The target, a barstar (barnase inhibitor) domain-containing protein from Streptomyces: MQTSTHSIRPLSASETVPASAKEILGTRCRTNIDLYAEWASVLGFPAWFGHNWTAFEDCLRTLADGSGPVTIVLRNAALLLEDEGPRELGVFLDILESNAFGLLLLDDSACDLGRLARRVTAAGFSLSALAEG

The starting binder, a nanobody: QVQLQESGGGLVQPGGSLRLSCAASGDISSWLRVGWYRQSPGKQRELVATILYNDYTSHVYSVKGRFTISRENAKNAWYLQMNSLKPEDTGVYYCHANVGPSSRSWGQGTQVTVSS

In silico complex, binder last:
Amino acid sequence: MQTSTHSIRPLSASETVPASAKEILGTRCRTNIDLYAEWASVLGFPAWFGHNWTAFEDCLRTLADGSGPVTIVLRNAALLLEDEGPRELGVFLDILESNAFGLLLLDDSACDLGRLARRVTAAGFSLSALAEG
Amino acid sequence: QVQLQESGGGLVQPGGSLRLSCAASGDISSWLRVGWYRQSPGKQRELVATILYNDYTSHVYSVKGRFTISRENAKNAWYLQMNSLKPEDTGVYYCHANVGPSSRSWGQGTQVTVSS
């Protein structure tokens, strides 16, 4: 299977969430500010974490260097940065892709994941390319 | 399709400096993110530094304090000032841009060699 910790993709119907996965709630990631807080809490970013994309990227790189690959599941994934424009979603995706950081996308509704997929395309990304890592 | 062209690579002694330039074929002022990657012999391509659309910059730990990324929107270019170069910095440096909808581009690379 070409899926690795580097891919950004929906969890397939035949997959289960790995027991080691860190779970991030899309309901807490609707804005960039909320996303910074949720990710910092779940992943244990240091107390001096500056709430901006550059600091977010720095913390992710530090985490990956220190503990190796981290499996992250985003629940309610359709809500990811839903209250932001495509530019913010694009920055988030670019940071993950540029740092070989993967993300499993979960949502109760295939329709809602379809909506997220359209937003990914509007942000300038290819969902199939992201899925391959 | 946007075209990117690197320049400024070369051979330099340890402790020396180089300035890499990336010239873009389009207006970069609205681009999402621009940056530099490098590929050392026997290793995968790795991120070095980036600039976001709001001018926030990020550098990997191994180059912080020594390398500085900057951009000049009027010239549709961005740069990597590399100071205090070490042999470990040897590699091919690529500029990269995330422009917008389904448009990401790589340069062809410029060789940087740091040897005593």

The site was a mostly helical surface of the target. It included the stretch from Asn52 to Arg61, a helix running from Pro86 to Asn99, and a helix end and loop from Ala122 to Phe125. Residues are numbered sequentially along each chain, not by an antibody scheme. All structures and binding changes described here were computed, not observed in experiments.

The starting nanobody, the first working design, could not be placed reliably on the target. The first mutant put proline in place of its Arg33 in CDR1 and phenylalanine in place of its Arg104 in CDR3, neither of which had assignable contacts. It ranked lower and was dropped. Its position was also uncertain, so no contacts explained the decline.

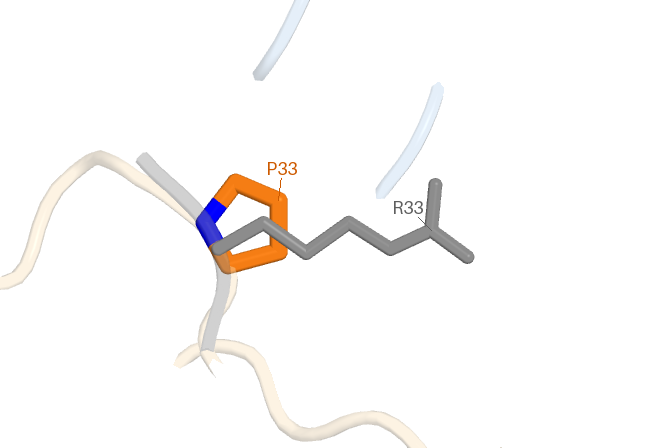
Proline in place of Arg33, with no target residue near enough to draw; close-ups show old side chains in gray, new ones in orange and target residues in blue. Here and below, any dashes link polar atoms that lie close in one sampled model; the text counts only contacts that most of the models share.

Next came isoleucine in place of Trp31 in CDR1 and glycine in place of Ser102 in CDR3, again with no known contacts to lose. This mutant was expected to be a stronger binder and became the working design. It had a defined position on the target, although Ile31 made no consistent contact and Gly102 only grazed the target's Glu97 and Gly124. Trimming side chains may have helped the loops settle.

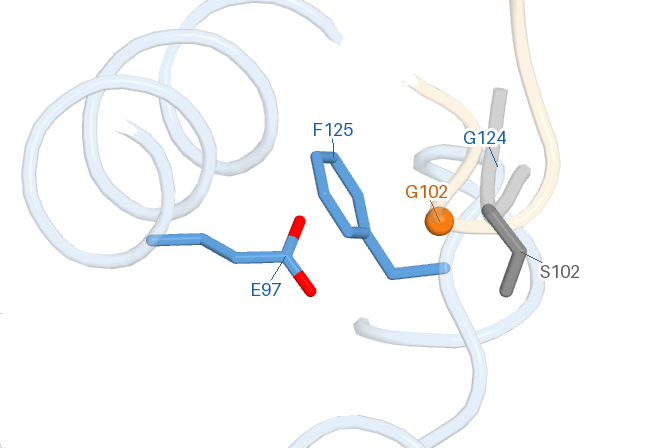
Glycine in place of Ser102, with the target's Glu97, Gly124 and Phe125.

Phenylalanine in place of Arg33 was paired with histidine in place of Gly100 in CDR3. Arg33 had formed salt bridges with the target's Glu57 and Asp94 and lain against Ile95, while Gly100 had brushed the target's Gly124. The predicted effect was strongly negative, and the pair was discarded. The nanobody no longer docked convincingly, plausibly because phenylalanine cannot pair with two carboxylates, though the histidine may have contributed.

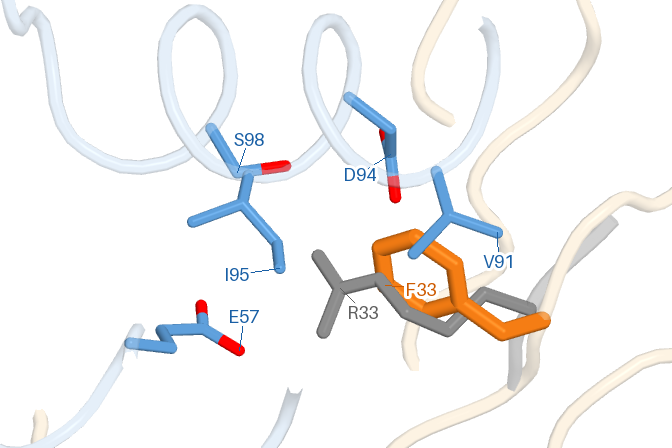
Phenylalanine overlaid on Arg33, with the target's Glu57, Asp94 and Ile95.

The following mutant had aspartate in place of Leu32, lysine in place of Asn98 and histidine in place of Gly102. Leu32 had rested on the target's Arg87 and Gly90, Asn98 had hydrogen-bonded to its Asp94 and touched Phe125, and Gly102 had skimmed its Glu97 and Gly124. The mutant ranked far lower and was set aside. No dependable complex emerged. Putting a charge where leucine had been packed could be costly, but the three substitutions were not separated.

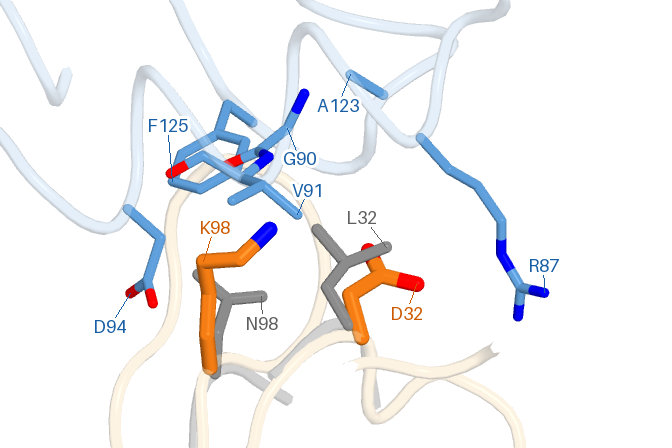
Lysine overlaid on Asn98 and aspartate on Leu32, with the target's Arg87, Gly90, Asp94 and Phe125.

Threonine in place of Ser30 came with glycine in place of Pro101. Ser30 had no regular partner, and Pro101 had lightly touched the target's Gly124 and Phe125. The pair was predicted to stabilize the complex and was kept. Thr30 stayed clear, but Gly101 made a backbone-to-backbone hydrogen bond with the target's Gly124. Proline lacks an amide hydrogen and restricts the chain, so its removal may have allowed this pairing. The nanobody also moved: its Leu32 reached the target's Phe125 and its Tyr56 bonded to Asn52, while its Arg104 lost a salt bridge to Glu97.

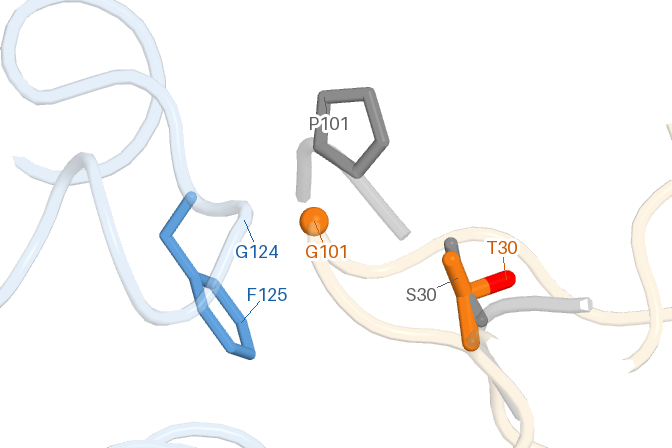
Glycine in place of Pro101 and threonine in place of Ser30, with the target's Gly124 and Phe125.

Lysine in place of Ser58 in CDR2, which had sat against the target's Thr54, was combined with glutamine in place of Gly101, the backbone partner of the target's Gly124. The ranking was essentially unchanged, and the working design stood. Lys58 added a salt bridge to the target's Asp58. Gln101 kept the backbone bond, touched the target's Phe125 and Ala129, and bonded to its Ser126 backbone. The extra contacts may only have repaid the cost of immobilizing and desolvating long polar side chains.

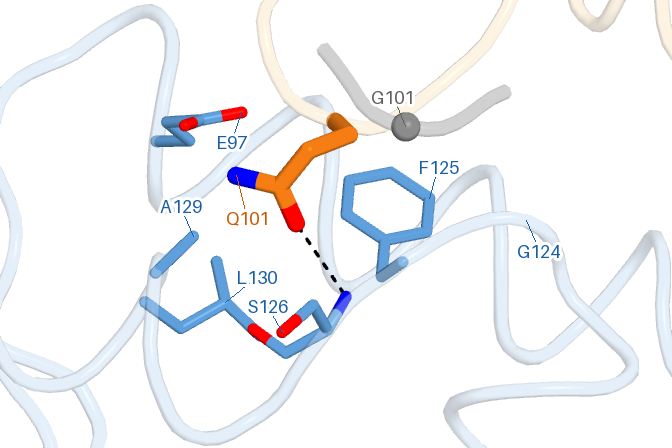
Glutamine in place of Gly101, with the target's Gly124, Phe125, Ser126 and Ala129.

Glycine in place of Ser58, the neighbor of the target's Thr54, was then tried alone. The predicted effect was positive, and the glycine was carried forward. It made only glancing contact with the target's Asn52 and Thr54. Elsewhere, the framework's Arg45 and Leu47 reached the target's Arg61, and Leu47 also met Glu57, while the recent Leu32 and Tyr56 contacts disappeared. The benefit was probably indirect, with glycine letting the nanobody seat differently.

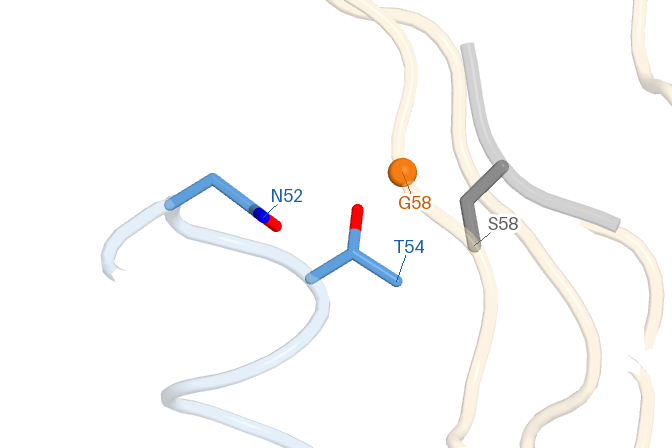
Glycine in place of Ser58, with the target's Asn52 and Thr54.

In CDR3, arginine in place of Asn98 accompanied tyrosine in place of Gly100. Asn98 had hydrogen-bonded to the target's Asp94, and Gly100 had scarcely reached its Gly124. This mutant ranked higher and became the working design. Arg98 lay along the target's Asp94 and Phe125, formed a salt bridge with Glu97 and bonded to the Gly124 backbone. Tyr100 covered the target's Pro86, Arg87, Ala122 and Ala123. A long cation suits the acidic helix and a ring suits the small nonpolar residues, so either or both may have helped. As the nanobody repositioned, the Arg45 and Leu47 contacts vanished, and its Arg33, Thr57 and Gly101 gained hydrogen bonds to the target's Ser98, Thr54 and Ala123, respectively.

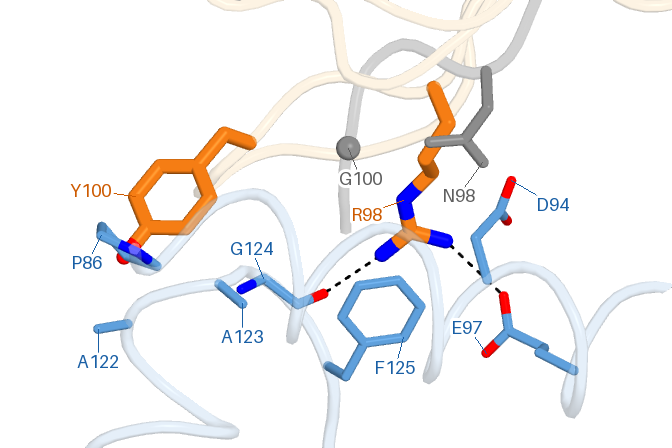
Arginine in place of Asn98 and tyrosine in place of Gly100, with the target's Pro86, Asp94, Glu97 and Ala122 to Phe125.

Aspartate in place of Ser29 altered a CDR1 residue that had a backbone hydrogen bond with the target's Arg87. The predicted effect was neutral, and the substitution was not retained. The same bond persisted, probably because it did not depend on the side chain.

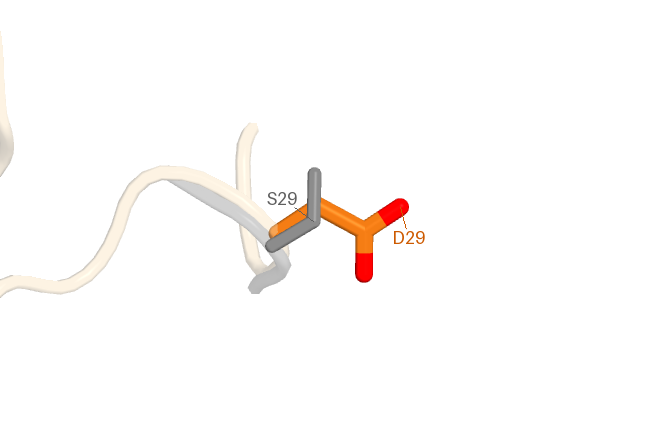
Aspartate in place of Ser29, with no target residue near enough to draw.

In CDR2, alanine in place of Leu52 joined threonine in place of Asn54. Leu52 had nestled against the target's Trp53, Thr54 and Val91, and Asn54 had just reached its Glu88. The mutant ranked about level, leaving the working design unchanged. Ala52 only brushed the target's Glu57, but the new threonine met the target's Trp53 and hydrogen-bonded to the target's Thr54. CDR1 gained contacts and lost one, and the binder's Tyr53 lost its bond to the target's Glu88. Gains and losses seemed to cancel.

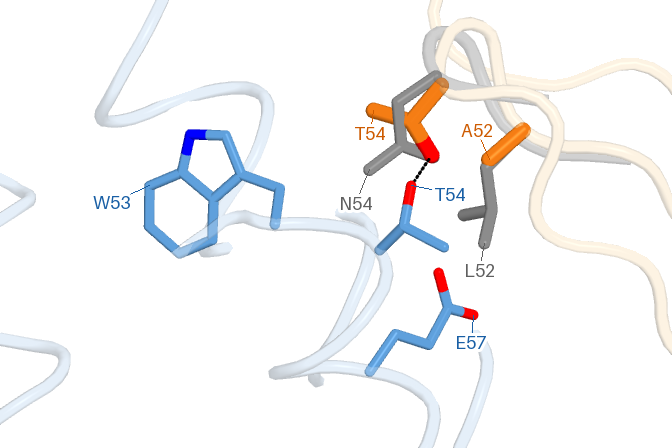
Threonine in place of Asn54 and alanine in place of Leu52, with the target's Trp53, Thr54 and Glu57.

Another mutant carried tryptophan in place of Tyr53, leucine in place of Val99 and tyrosine in place of Gly101. Tyr53 had lain on the target's Arg87 and Val91 and bonded to Glu88, Val99 had grazed its Ala123, and Gly101 had paired with that alanine's backbone. The mutant was expected to be a much weaker binder and was rejected. The tryptophan kept the packing but not the Glu88 bond, Leu99 had no lasting contact, and Tyr101 lost the backbone pairing. The binder's Arg33 and Thr57 also lost hydrogen bonds. The added bulk may have disturbed the fit, though no single substitution could be blamed.

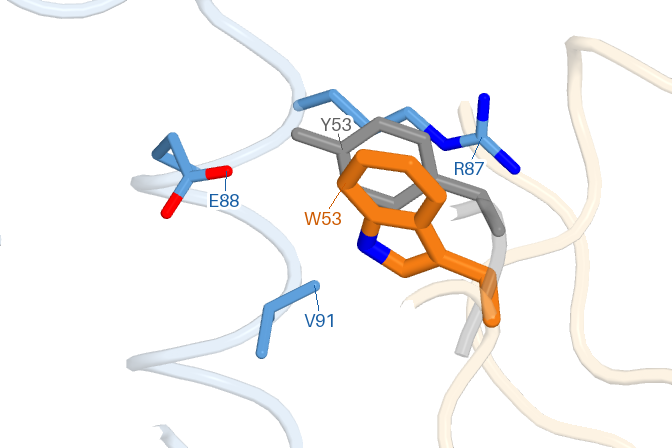
Tryptophan in place of Tyr53, with the target's Arg87, Glu88 and Val91.

Glycine in place of Arg33 was tested alone. The arginine had bridged the target's Glu57 and Asp94, touched Ile95 and hydrogen-bonded to Ser98. The substitution was predicted to destabilize the complex severely and was dropped. The model could no longer place the nanobody with confidence, suggesting that this side chain tied two target helices to the binder.

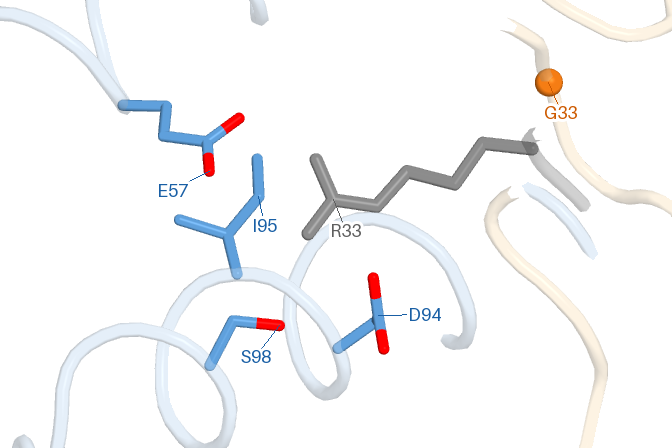
Glycine in place of Arg33, with the target's Glu57, Asp94, Ile95 and Ser98.

Histidine in place of Arg33, with those same partners, was combined with histidine in place of Gly101, which had bonded to the target's Ala123 backbone. The mutant ranked far lower and was not kept. Its docking was unresolved. Histidine is shorter than arginine and mostly uncharged, so it probably could not span the two acids, although position 101 may have added to the loss.

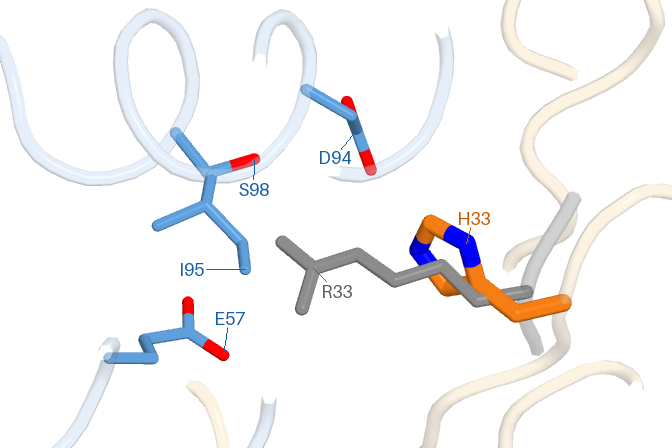
Histidine overlaid on Arg33, with the target's Glu57, Asp94, Ile95 and Ser98.

Leucine in place of Arg33 was another single substitution at the residue linking the target's Glu57 and Asp94. A much weaker binder was expected, and the arginine stayed. Again no reliable arrangement was found. Nonpolar bulk apparently could not replace arginine's charge and reach, consistent with every other replacement here.

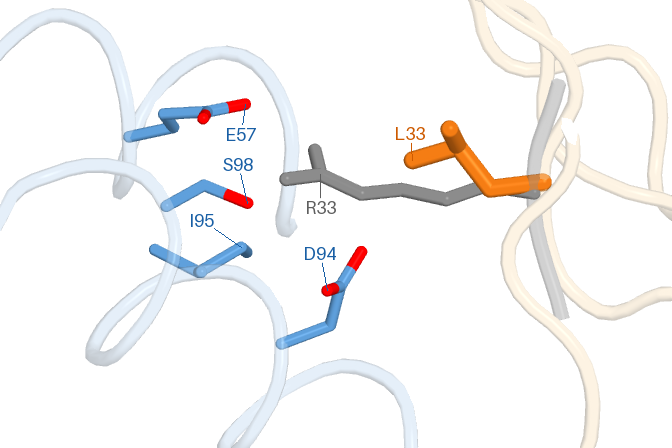
Leucine overlaid on Arg33, with the target's Glu57, Asp94, Ile95 and Ser98.

Aspartate in place of Ser29 and alanine in place of Leu52 returned, now with aspartate in place of Arg104. Ser29 had its backbone bond with the target's Arg87, and Leu52 had touched its Trp53, Thr54 and Val91. Arg104 had formed salt bridges with the target's Asp94 and Glu97 and bonded to Ser98. The combination was predicted to stabilize the complex and was adopted. Asp29 kept its bond, Ala52 touched the target's Trp53, and Asp104 had no persistent partner. The binder's Ile31 gained a backbone bond with the target's Arg87, and its Arg33 added contacts with Val91 and the Asp94 backbone, while its Leu32, Tyr56 and Tyr100 each lost a contact. Removing Arg104 may have eased crowding among arginines sharing the same acids, but that substitution was never isolated.

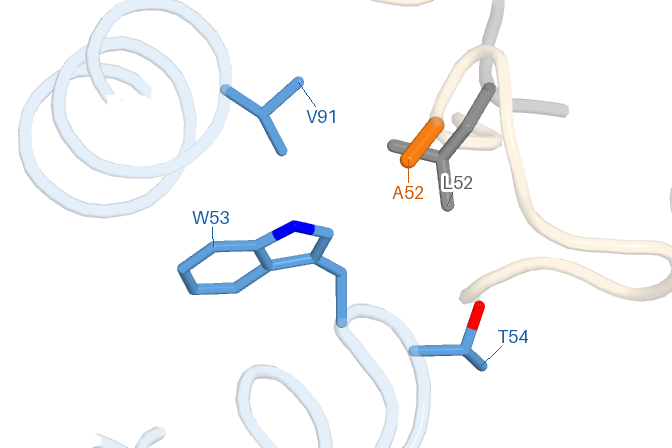
Alanine in place of Leu52, with the target's Trp53, Thr54 and Val91.

Tyrosine in place of Arg98 was tried with lysine in place of Tyr100. Arg98 had engaged the target's Asp94, Glu97, Gly124 and Phe125, and Tyr100 had covered its Pro86, Ala122 and Ala123. The predicted effect was sharply negative, so both were discarded. The complex became ill-defined, perhaps because a ring now faced the acids and a charge faced the nonpolar patch.

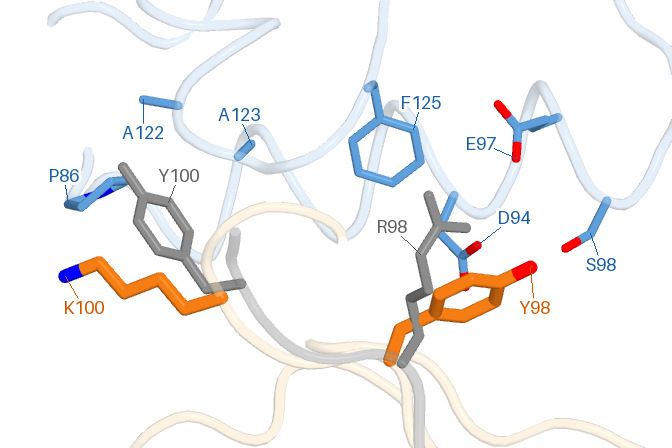
Tyrosine overlaid on Arg98 and lysine on Tyr100, with the target's Pro86, Asp94, Glu97, Ala122, Ala123 and Phe125.

Valine in place of Asp55 in CDR2 came with alanine in place of Arg98. Asp55 had hydrogen-bonded to the backbone and side chain of the target's Thr54, and Arg98 had held its salt bridges to the target's Asp94 and Glu97. This mutant ranked far lower and was dropped. It had no trustworthy placement. Neither new side chain can make those polar interactions, and either loss might have been responsible.

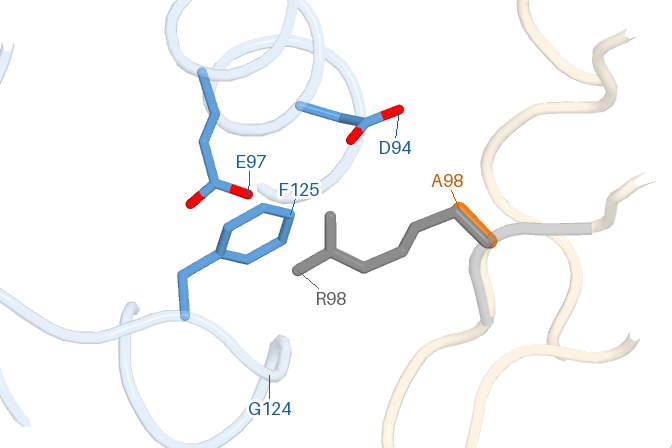
Alanine overlaid on Arg98, with the target's Asp94, Glu97, Gly124 and Phe125.

The best design overall was therefore the one that gained Asp29, Ala52 and Asp104, on top of Thr30, Ile31, Gly58, Arg98, Tyr100, Gly101 and Gly102. It ranked far higher than the start and had a confidently predicted interface.

Its sequence: QVQLQESGGGLVQPGGSLRLSCAASGDIDTILRVGWYRQSPGKQRELVATIAYNDYTGHVYSVKGRFTISRENAKNAWYLQMNSLKPEDTGVYYCHARVYGGSDSWGQGTQVTVSS

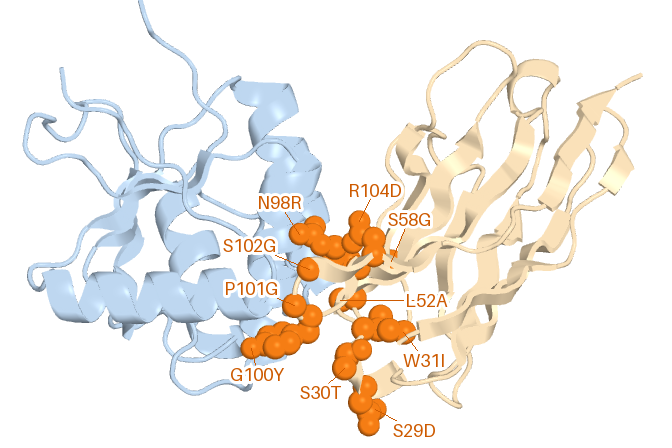
The whole final complex, with the target in pale blue, the binder in pale orange and the side chains that differ from the start as orange spheres.

Against this target, the predictions favored two well-placed arginines. The binder's Arg33, between the target's Glu57 and Asp94, had the clearest support from single substitutions. Its Arg98, beside the target's Asp94, Glu97 and Phe125, was supported only by combined changes. A third arginine at position 104 was dispensable.

Around these charges, the favored design placed Leu32 against the target's Arg87, Gly90 and Phe125, and Tyr100 over its Pro86, Ala122 and Ala123. The binder's Tyr53 offered a ring for the target's Val91 and a hydroxyl for Glu88, its Asp55 bonded to the target's Thr54, and its His59 and Tyr61 met the target's helix at Glu57 and Arg61. Glycine suited binder positions 58, 101 and 102, with 101 pairing backbone to backbone with the target.

The predictions argued most firmly against replacing Arg33. More tentatively, they disfavored losing Arg98 or Asp55, putting charge at positions 32 or 100, and putting rings at 101 or 102. Added contacts alone did not guarantee a higher rank.